User: The target is a DUF3060 domain-containing protein from Mycobacterium, possibly just one domain: MHWRTVAGSLATCVVTIAVTPAAPSPAAHAKNGDTHVIGEGIQQTLDCNDATLVVNGTRNYVNALGNCWAVTVMGSGNTIIADSVTHDITVYGYDETVFFHNGAPVLWDRGRELGMVNRLQQVPA

The starting design is a 65-residue minibinder: DIEFITKLLKAYKIFLVAAEDVIEKAKRTGDLEQAAEDFQIPVQNFVSQISSIIKEEIEKELKKQ

A model of the two together, with the target as the first chain:
Amino acid sequence: MHWRTVAGSLATCVVTIAVTPAAPSPAAHAKNGDTHVIGEGIQQTLDCNDATLVVNGTRNYVNALGNCWAVTVMGSGNTIIADSVTHDITVYGYDETVFFHNGAPVLWDRGRELGMVNRLQQVPA
Amino acid sequence: DIEFITKLLKAYKIFLVAAEDVIEKAKRTGDLEQAAEDFQIPVQNFVSQISSIIKEEIEKELKKQ
């Protein structure tokens, strides 16, 4: 996903997600398998389908169904609720919240190394 | 405005750390094409964060009007 195409994405979503008003579908994934949520204040429910979820922006809320191979979050104030994460959760920002129900991912809070506050926790389903 | 400058510095630090991670992965894999693709993500975030921070500052100044 390139930033130069984002202008249309805020109204129509990046590539696939914002143009799909119905429930998240199997077709929500990019051709490389990863799903990108890029924007400000986006609320989205999607299926990770064993790929990487990348959330990039400000105050986005993502309900990630199924299994995510990985979750990567950049920016500030984003919230991700994931059913299952297999490999890792990596956060590069502040005021990020990533809750996951299942899995044993490596938790990599890169914002904390900069004195920033994030919440990465397993929570009951 | 110290808060404004602090937010800009935070965005920059986030970018540097994320970019560093891309570079370290590239060193381990030798895959420069993938590194160029990976680098787009932190660049995109940085531009978006700066834009949001500047927008907030302008809105704050307009409220003082």
């Amino acid at each position: 996903m390139h930033w130069r195409t984002v202008a249309g994405s805020l109204a129509t979503c990046v590539v696939t997600i914002a143009v799909t008003p119905a429930a998240p579908s199997p077709a929500a994934h990019a051709k490389n398998g990863d799903t990108h949520v890029i924007g400000e204040g986006i609320q989205q429910t999607l299926d990770c389908n064993d790929a990487t979820l990348v959330v990039n922006g400000t105050r986005n809320y993502v309900n990630a169904l199924g299994n995510c191979w990985a979750v990567t979050v950049m920016g500030s104030g984003n919230t991700i609720i994931a059913d299952s994460v297999t490999h890792d959760i990596t956060v590069y920002g502040y005021d990020e919240t990533v809750f996951f129900h299942n899995g044993a991912p490596v938790l990599w809070d890169r914002g904390r190394e900069l004195g920033m506050v994030n919440r990465l926790q397993q929570v009951p389903a | 405005d110290i808060e404004f400058i602090t937010k800009l510095l935070k965005a920059y630090k986030i970018f540097l750390v994320a970019a560093e991670d891309v570079i370290e992965k590239a060193k381990r894999t030798g895959d420069l094409e993938q590194a160029a693709e990976d680098f787009q993500i932190p660049v995109q975030n940085f531009v978006s964060q700066i834009s949001s921070i500047i927008k907030e500052e302008i809105e704050k100044e307009l409220k003082k009007q």

Where does it sit?

Advisor: On a surface made mostly of strands and loops. Binder helix 1 covers target Tyr92, Tyr94, Arg110, Leu114 and Met116, helix 2 lies along Ile38, Asn56 and Gly75, and both touch Met74. All structures and effects here come from comparing computed models, not from measurements.

User: What happens with binder Asp21 to Ala?

Advisor: Asp21, in helix 1, forms a salt bridge with target Arg110 and rests against Tyr92, hydrogen-bonding to it. Predicted affinity falls sharply. The model cannot place the variant reliably, probably because alanine supplies neither polar interaction.

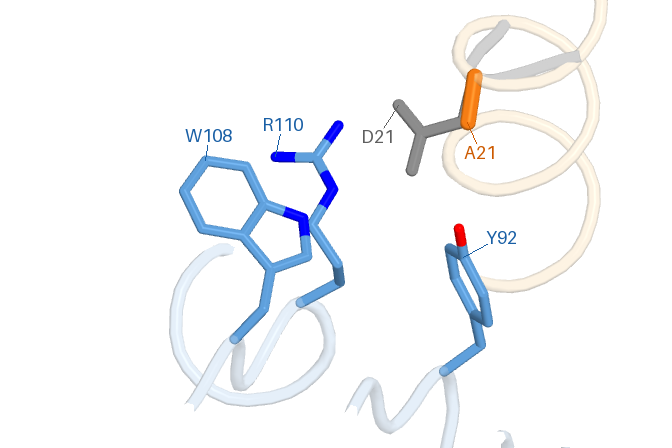
Asp21 to Ala beside target Tyr92 and Arg110, with the old side chain gray, the new one orange and target residues blue. Only one of the repeated predictions is pictured each time, with dashes for its possible hydrogen bonds; the description keeps to bonds found in a majority of the models.

User: And Leu9 to Val, Ala18 to Arg, Ser51 to Lys and Lys55 to Arg?

Advisor: Only Ala18 has steady partners, target Met74 and Tyr92. This variant is much less likely to bind, by the model, and finds no convincing position. Arginine may crowd alanine's niche, though no change is isolated.

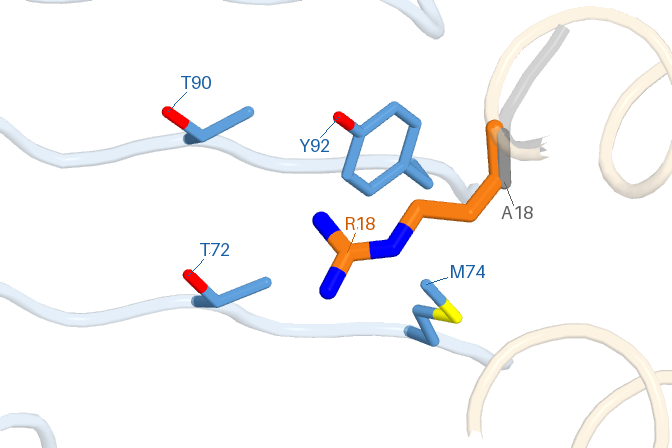
Ala18 to Arg near target Met74 and Tyr92.

User: Gln40 to Lys?

Advisor: Gln40, in helix 2, makes no lasting target contact. Predicted affinity is about the same. Lysine finds no partner either, which likely explains why.

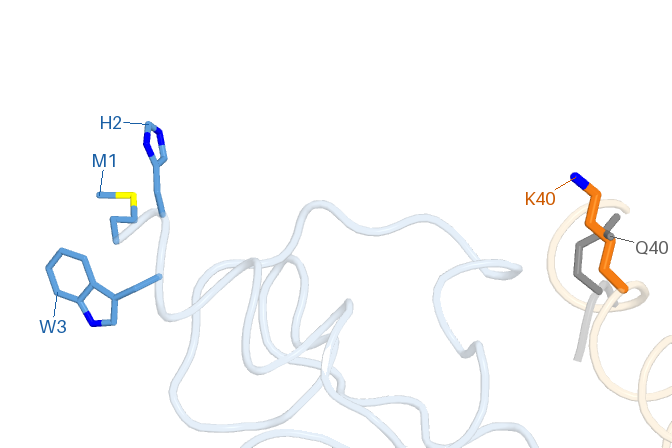
Gln40 to Lys with target Met1, His2 and Trp3.

User: What about Lys10 to His, Ala18 to Lys, Gln40 to Ser and Gln49 to Asp?

Advisor: Lys10 lies against target Tyr94 and Met116, Ala18 against Met74 and Tyr92, and Gln49 against Gly75; Gln40 is free. The set is expected to hurt badly. No dependable complex emerges, perhaps because several contact positions change size or charge together.

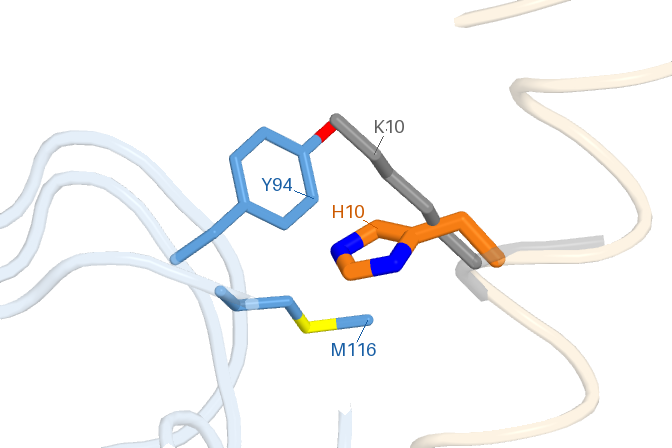
Lys10 to His beside target Tyr94 and Met116.

User: Lys13 to Trp, Asp21 to Tyr, Gln44 to Val and Asn45 to Ser?

Advisor: Lys13 touches target Leu114, Asp21 holds Tyr92 and Arg110, Gln44 meets Ile38, and Asn45 meets Asn56 and Met74. The variant is predicted to bind far worse, with its placement uncertain. Losing aspartate could suffice, judging by the alanine variant.

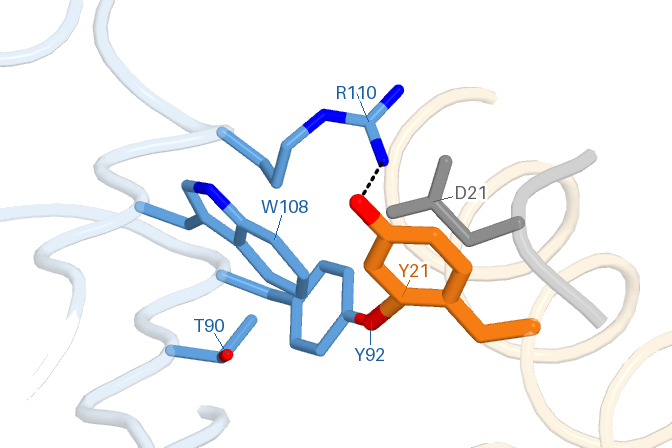
Asp21 to Tyr near target Tyr92, Trp108 and Arg110.

User: Gln40 to Ile?

Advisor: The parent's Gln40 has no steady partner, and predicted affinity holds level. Isoleucine also stays unengaged, but the binder shifts: its Gln49 hydrogen-bonds to target Ser76, its Glu56 pairs with Arg59, and its Gln44 leaves Ile38. These differences may offset each other.

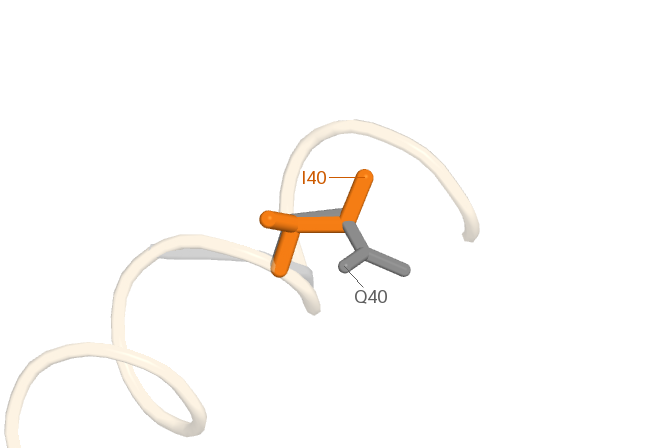
Gln40 to Ile, with no target residue close enough to draw.

User: How about Ala18 to Lys, Pro42 to Ala, Val43 to Thr and Ile50 to Leu?

Advisor: Ala18 and Pro42 both touch target Met74, and Ala18 also Tyr92; the others lack regular contacts. Predicted affinity falls. Lys18 keeps alanine's partners, but Ala42 loses Met74, and the shifted binder's Gln44 loses Ile38. Poorer packing around Met74 is a plausible cause.

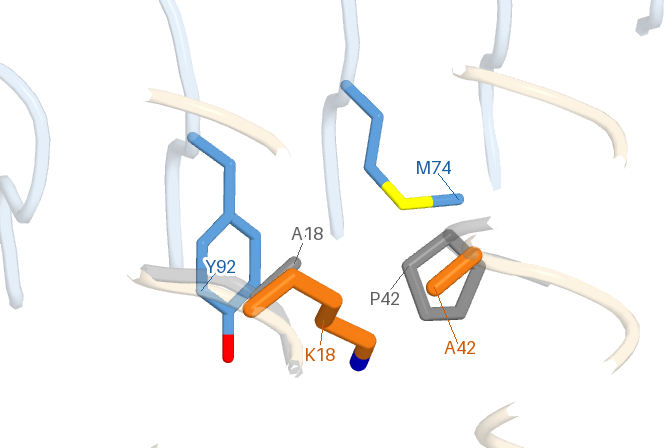
Ala18 to Lys and Pro42 to Ala beside target Met74 and Tyr92.

User: Val17 to Trp?

Advisor: Val17, in helix 1, sits among target Tyr92, Arg110 and Leu114. The model makes binding much less likely. Tryptophan keeps those neighbours and adds Glu113, but the binder moves, its Lys10 losing target Tyr94 and its Gln44 losing Ile38. The large ring seems to lever other contacts apart.

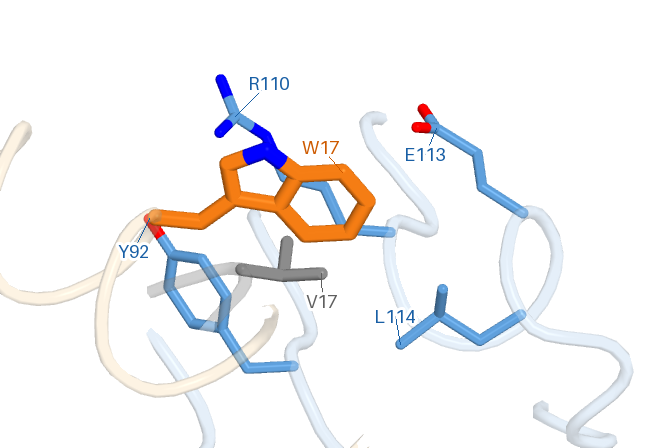
Val17 to Trp among target Tyr92, Arg110, Glu113 and Leu114.

User: Ile41 to Met, Gln44 to Tyr, Gln49 to Arg and Glu56 to Ala?

Advisor: Along helix 2, Ile41 touches target His36 and Met74 and makes a backbone hydrogen bond to Asn56. Gln44 meets Ile38, Gln49 meets Gly75, and Glu56 is unpaired. This combination is expected to hurt. Met41 trades target His36 for Ile38, Tyr44 adds Asn56, and Arg49 hydrogen-bonds to Tyr94 instead. The larger side chains may displace the helix, since binder Asn45 loses Asn56.

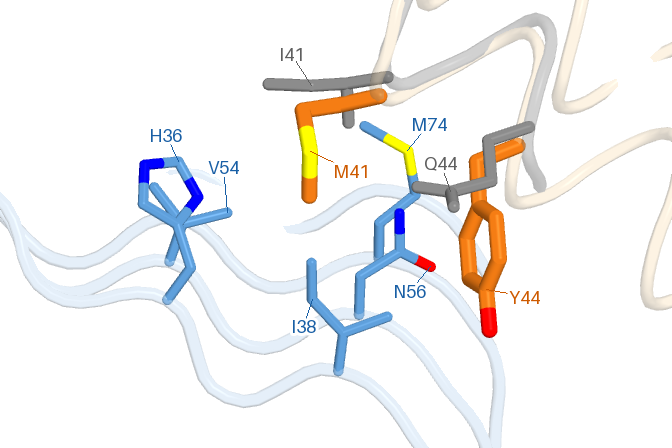
Ile41 to Met and Gln44 to Tyr near target Ile38, Asn56 and Met74.

User: Ile14 to Gln, Gln40 to Met, Ile41 to Leu and Gln44 to Leu?

Advisor: Ile14 nestles against target Tyr92, Gly93, Tyr94 and Met116. Ile41 engages His36, Met74 and Asn56, Gln44 touches Ile38, and Gln40 is free. The variant is predicted to bind worse. Gln14 hydrogen-bonds to the backbone of target Gly75 but loses Tyr94 and Met116, which may mean a polar group suits this greasy patch poorly. The binder also shifts: Leu41 loses the Asn56 bond, Leu44 leaves Ile38, and Lys13 reaches Met116.

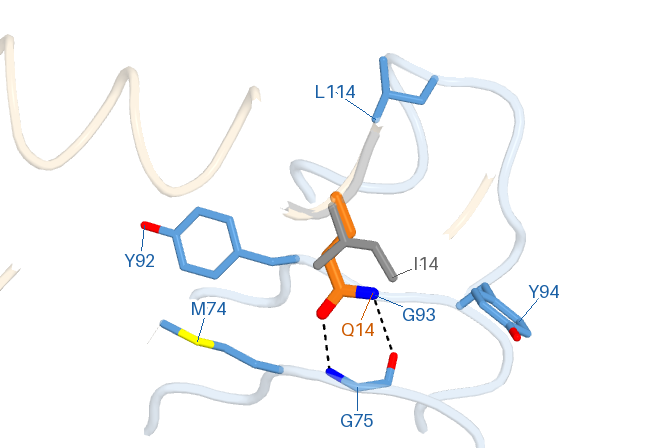
Ile14 to Gln near target Gly75, Tyr92 and Tyr94.

User: Asp21 to His?

Advisor: Aspartate links target Tyr92 and Arg110. Predicted affinity drops steeply, and no trustworthy arrangement appears. Histidine can hydrogen-bond but, like alanine and tyrosine, lacks the negative charge, suggesting that the salt bridge matters.

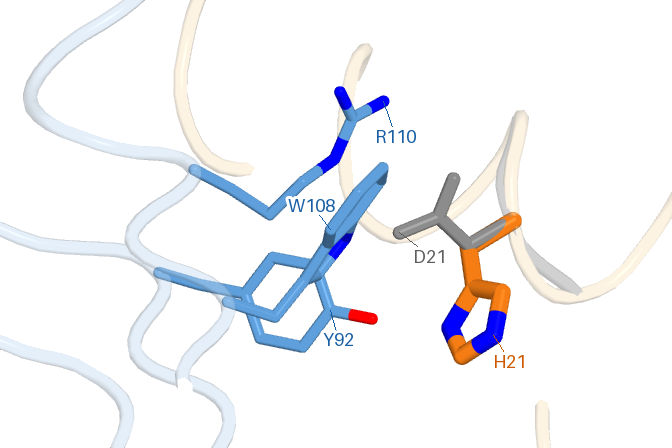
Asp21 to His beside target Tyr92 and Arg110.

User: Ile41 to Val?

Advisor: Ile41 contacts target His36 and Met74, with a backbone bond to Asn56. The change is expected to be roughly neutral. Valine keeps Met74 and the bond but loses His36, while binder Gln44 slips off Ile38, so those two contacts appear dispensable.

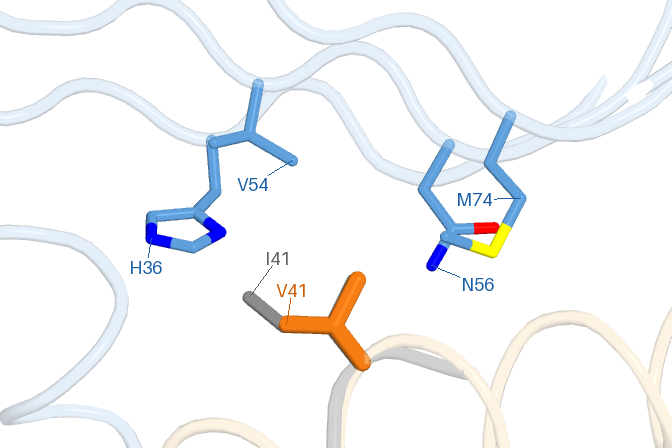
Ile41 to Val near target His36, Asn56 and Met74.

User: Ser48 to Ile?

Advisor: Ser48, in helix 2, has no consistent partner. Predicted affinity rises, and this variant becomes the parent. Isoleucine settles on target Gly39 and Gly57, whose lack of side chains probably leaves room for a nonpolar group. Binder Asn45 gains a hydrogen bond to the Gly57 backbone, and binder Glu56 a salt bridge with target Arg59.

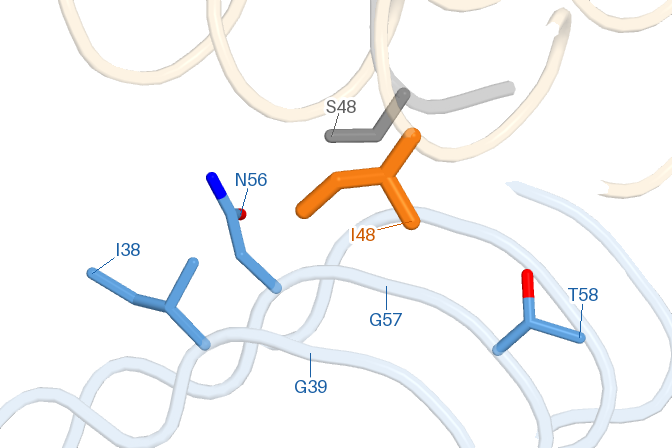
Ser48 to Ile beside target Gly39 and Gly57.

User: Ile14 to Trp, Val17 to Ile, Ala18 to Leu and Pro42 to Leu?

Advisor: Ile14, Val17 and Ala18 surround target Tyr92, while Ala18 and Pro42 touch Met74. Binding is predicted to be far weaker than the parent's, with no reliable placement. Every replacement is larger, so overcrowding is a reasonable guess.

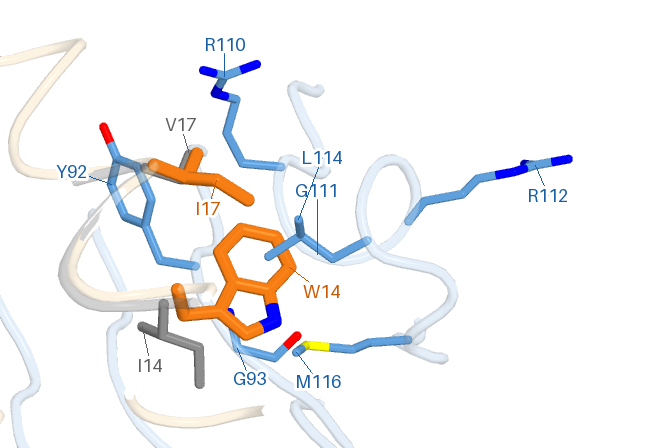
Ile14 to Trp and Val17 to Ile near target Tyr92, Arg110 and Leu114.

User: Lys10 to Trp, Gln34 to Arg, Ile41 to Ser and Gln49 to Met?

Advisor: Lys10 touches target Tyr94 and Met116, Gln34 is free, and Ile41 engages His36, Met74 and Asn56. In this parent, Gln49 touches target Gly75 and hydrogen-bonds to Thr58, Ser76 and the Gly57 backbone. The variant is predicted to bind better and becomes the parent.

Trp10 keeps lysine's partners, and Arg34 stays free. Ser41 gives up the packing but adds a hydrogen bond to target Asn56 alongside the backbone one. Met49 drops glutamine's bonds and lies on target Gly75 and Tyr94. Binder Asn45 gains a bond to the Gly75 backbone, and binder Ile48 reaches Ile38. Fuller nonpolar cover of Tyr94 may contribute, but no single change can take the credit.

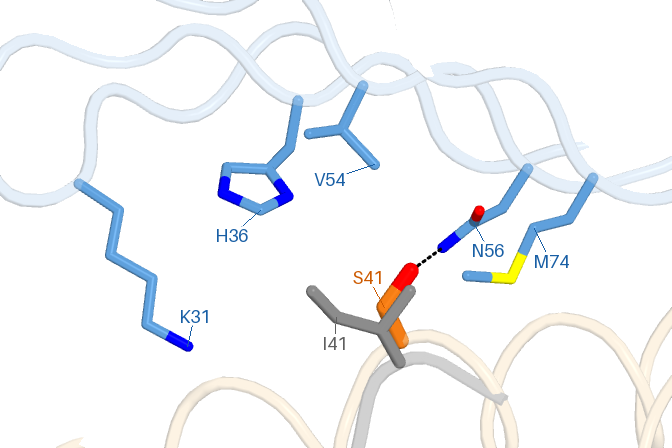
Ile41 to Ser near target His36, Asn56 and Met74.

User: Phe46 to Leu?

Advisor: Phe46, in helix 2, has no steady hold on the target. Predicted affinity hardly moves, so the parent stays. Leucine has none either, suggesting the position lies outside the interface.

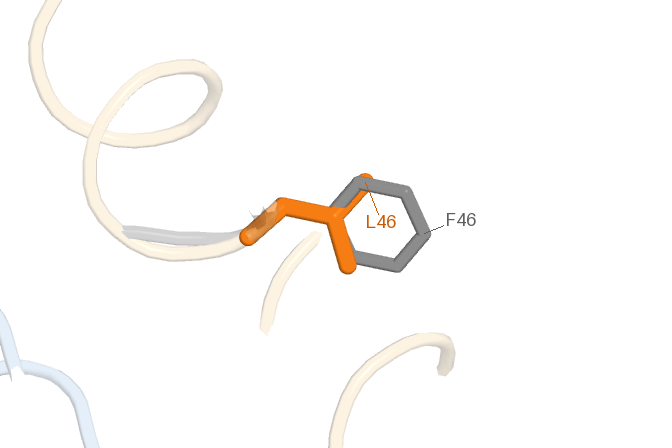
Phe46 to Leu, with no target residue near enough to show.

User: Which design is best overall?

Advisor: The one carrying Lys10 to Trp, Gln34 to Arg, Ile41 to Ser, Ser48 to Ile and Gln49 to Met: DIEFITKLLWAYKIFLVAAEDVIEKAKRTGDLERAAEDFQSPVQNFVIMISSIIKEEIEKELKKQ

It is predicted to bind far better than the start, with a confidently modelled interface.

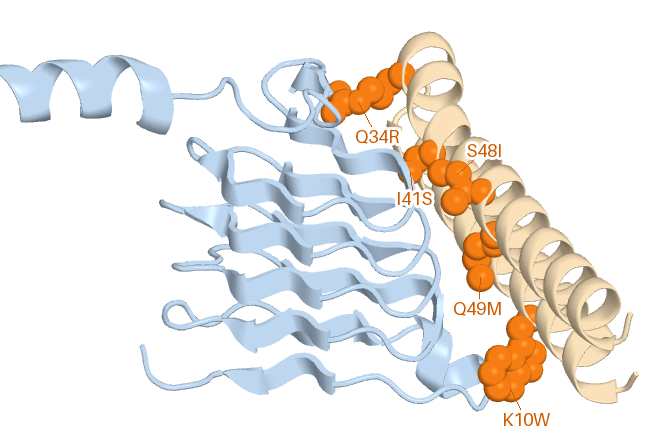
The final complex, with the target pale blue, the binder pale orange and side chains differing from the start as orange spheres.

User: What does this target want from a binder?

Advisor: On helix 1, the predictions favor Asp21 against target Arg110 and Tyr92, with compact nonpolar Ile14, Val17 and Ala18 around that tyrosine. On helix 2, they favor nonpolar Ile48 over target Gly39 and Gly57. Trp10 and Met49 by target Tyr94, and Ser41 bonding to Asn56, are supported only as a group, with Arg34. In the final model, binder Pro42 covers target Met74, Asn45 bonds to the target backbone, and Lys55 and Glu56 pair with target Glu40 and Arg59.

The predictions argue against replacing Asp21 or putting tryptophan at binder position 17. Bulk at 18 and a polar or oversized residue at 14 also look risky, though only from combined changes. The single changes at 40 and 46 make little predicted difference.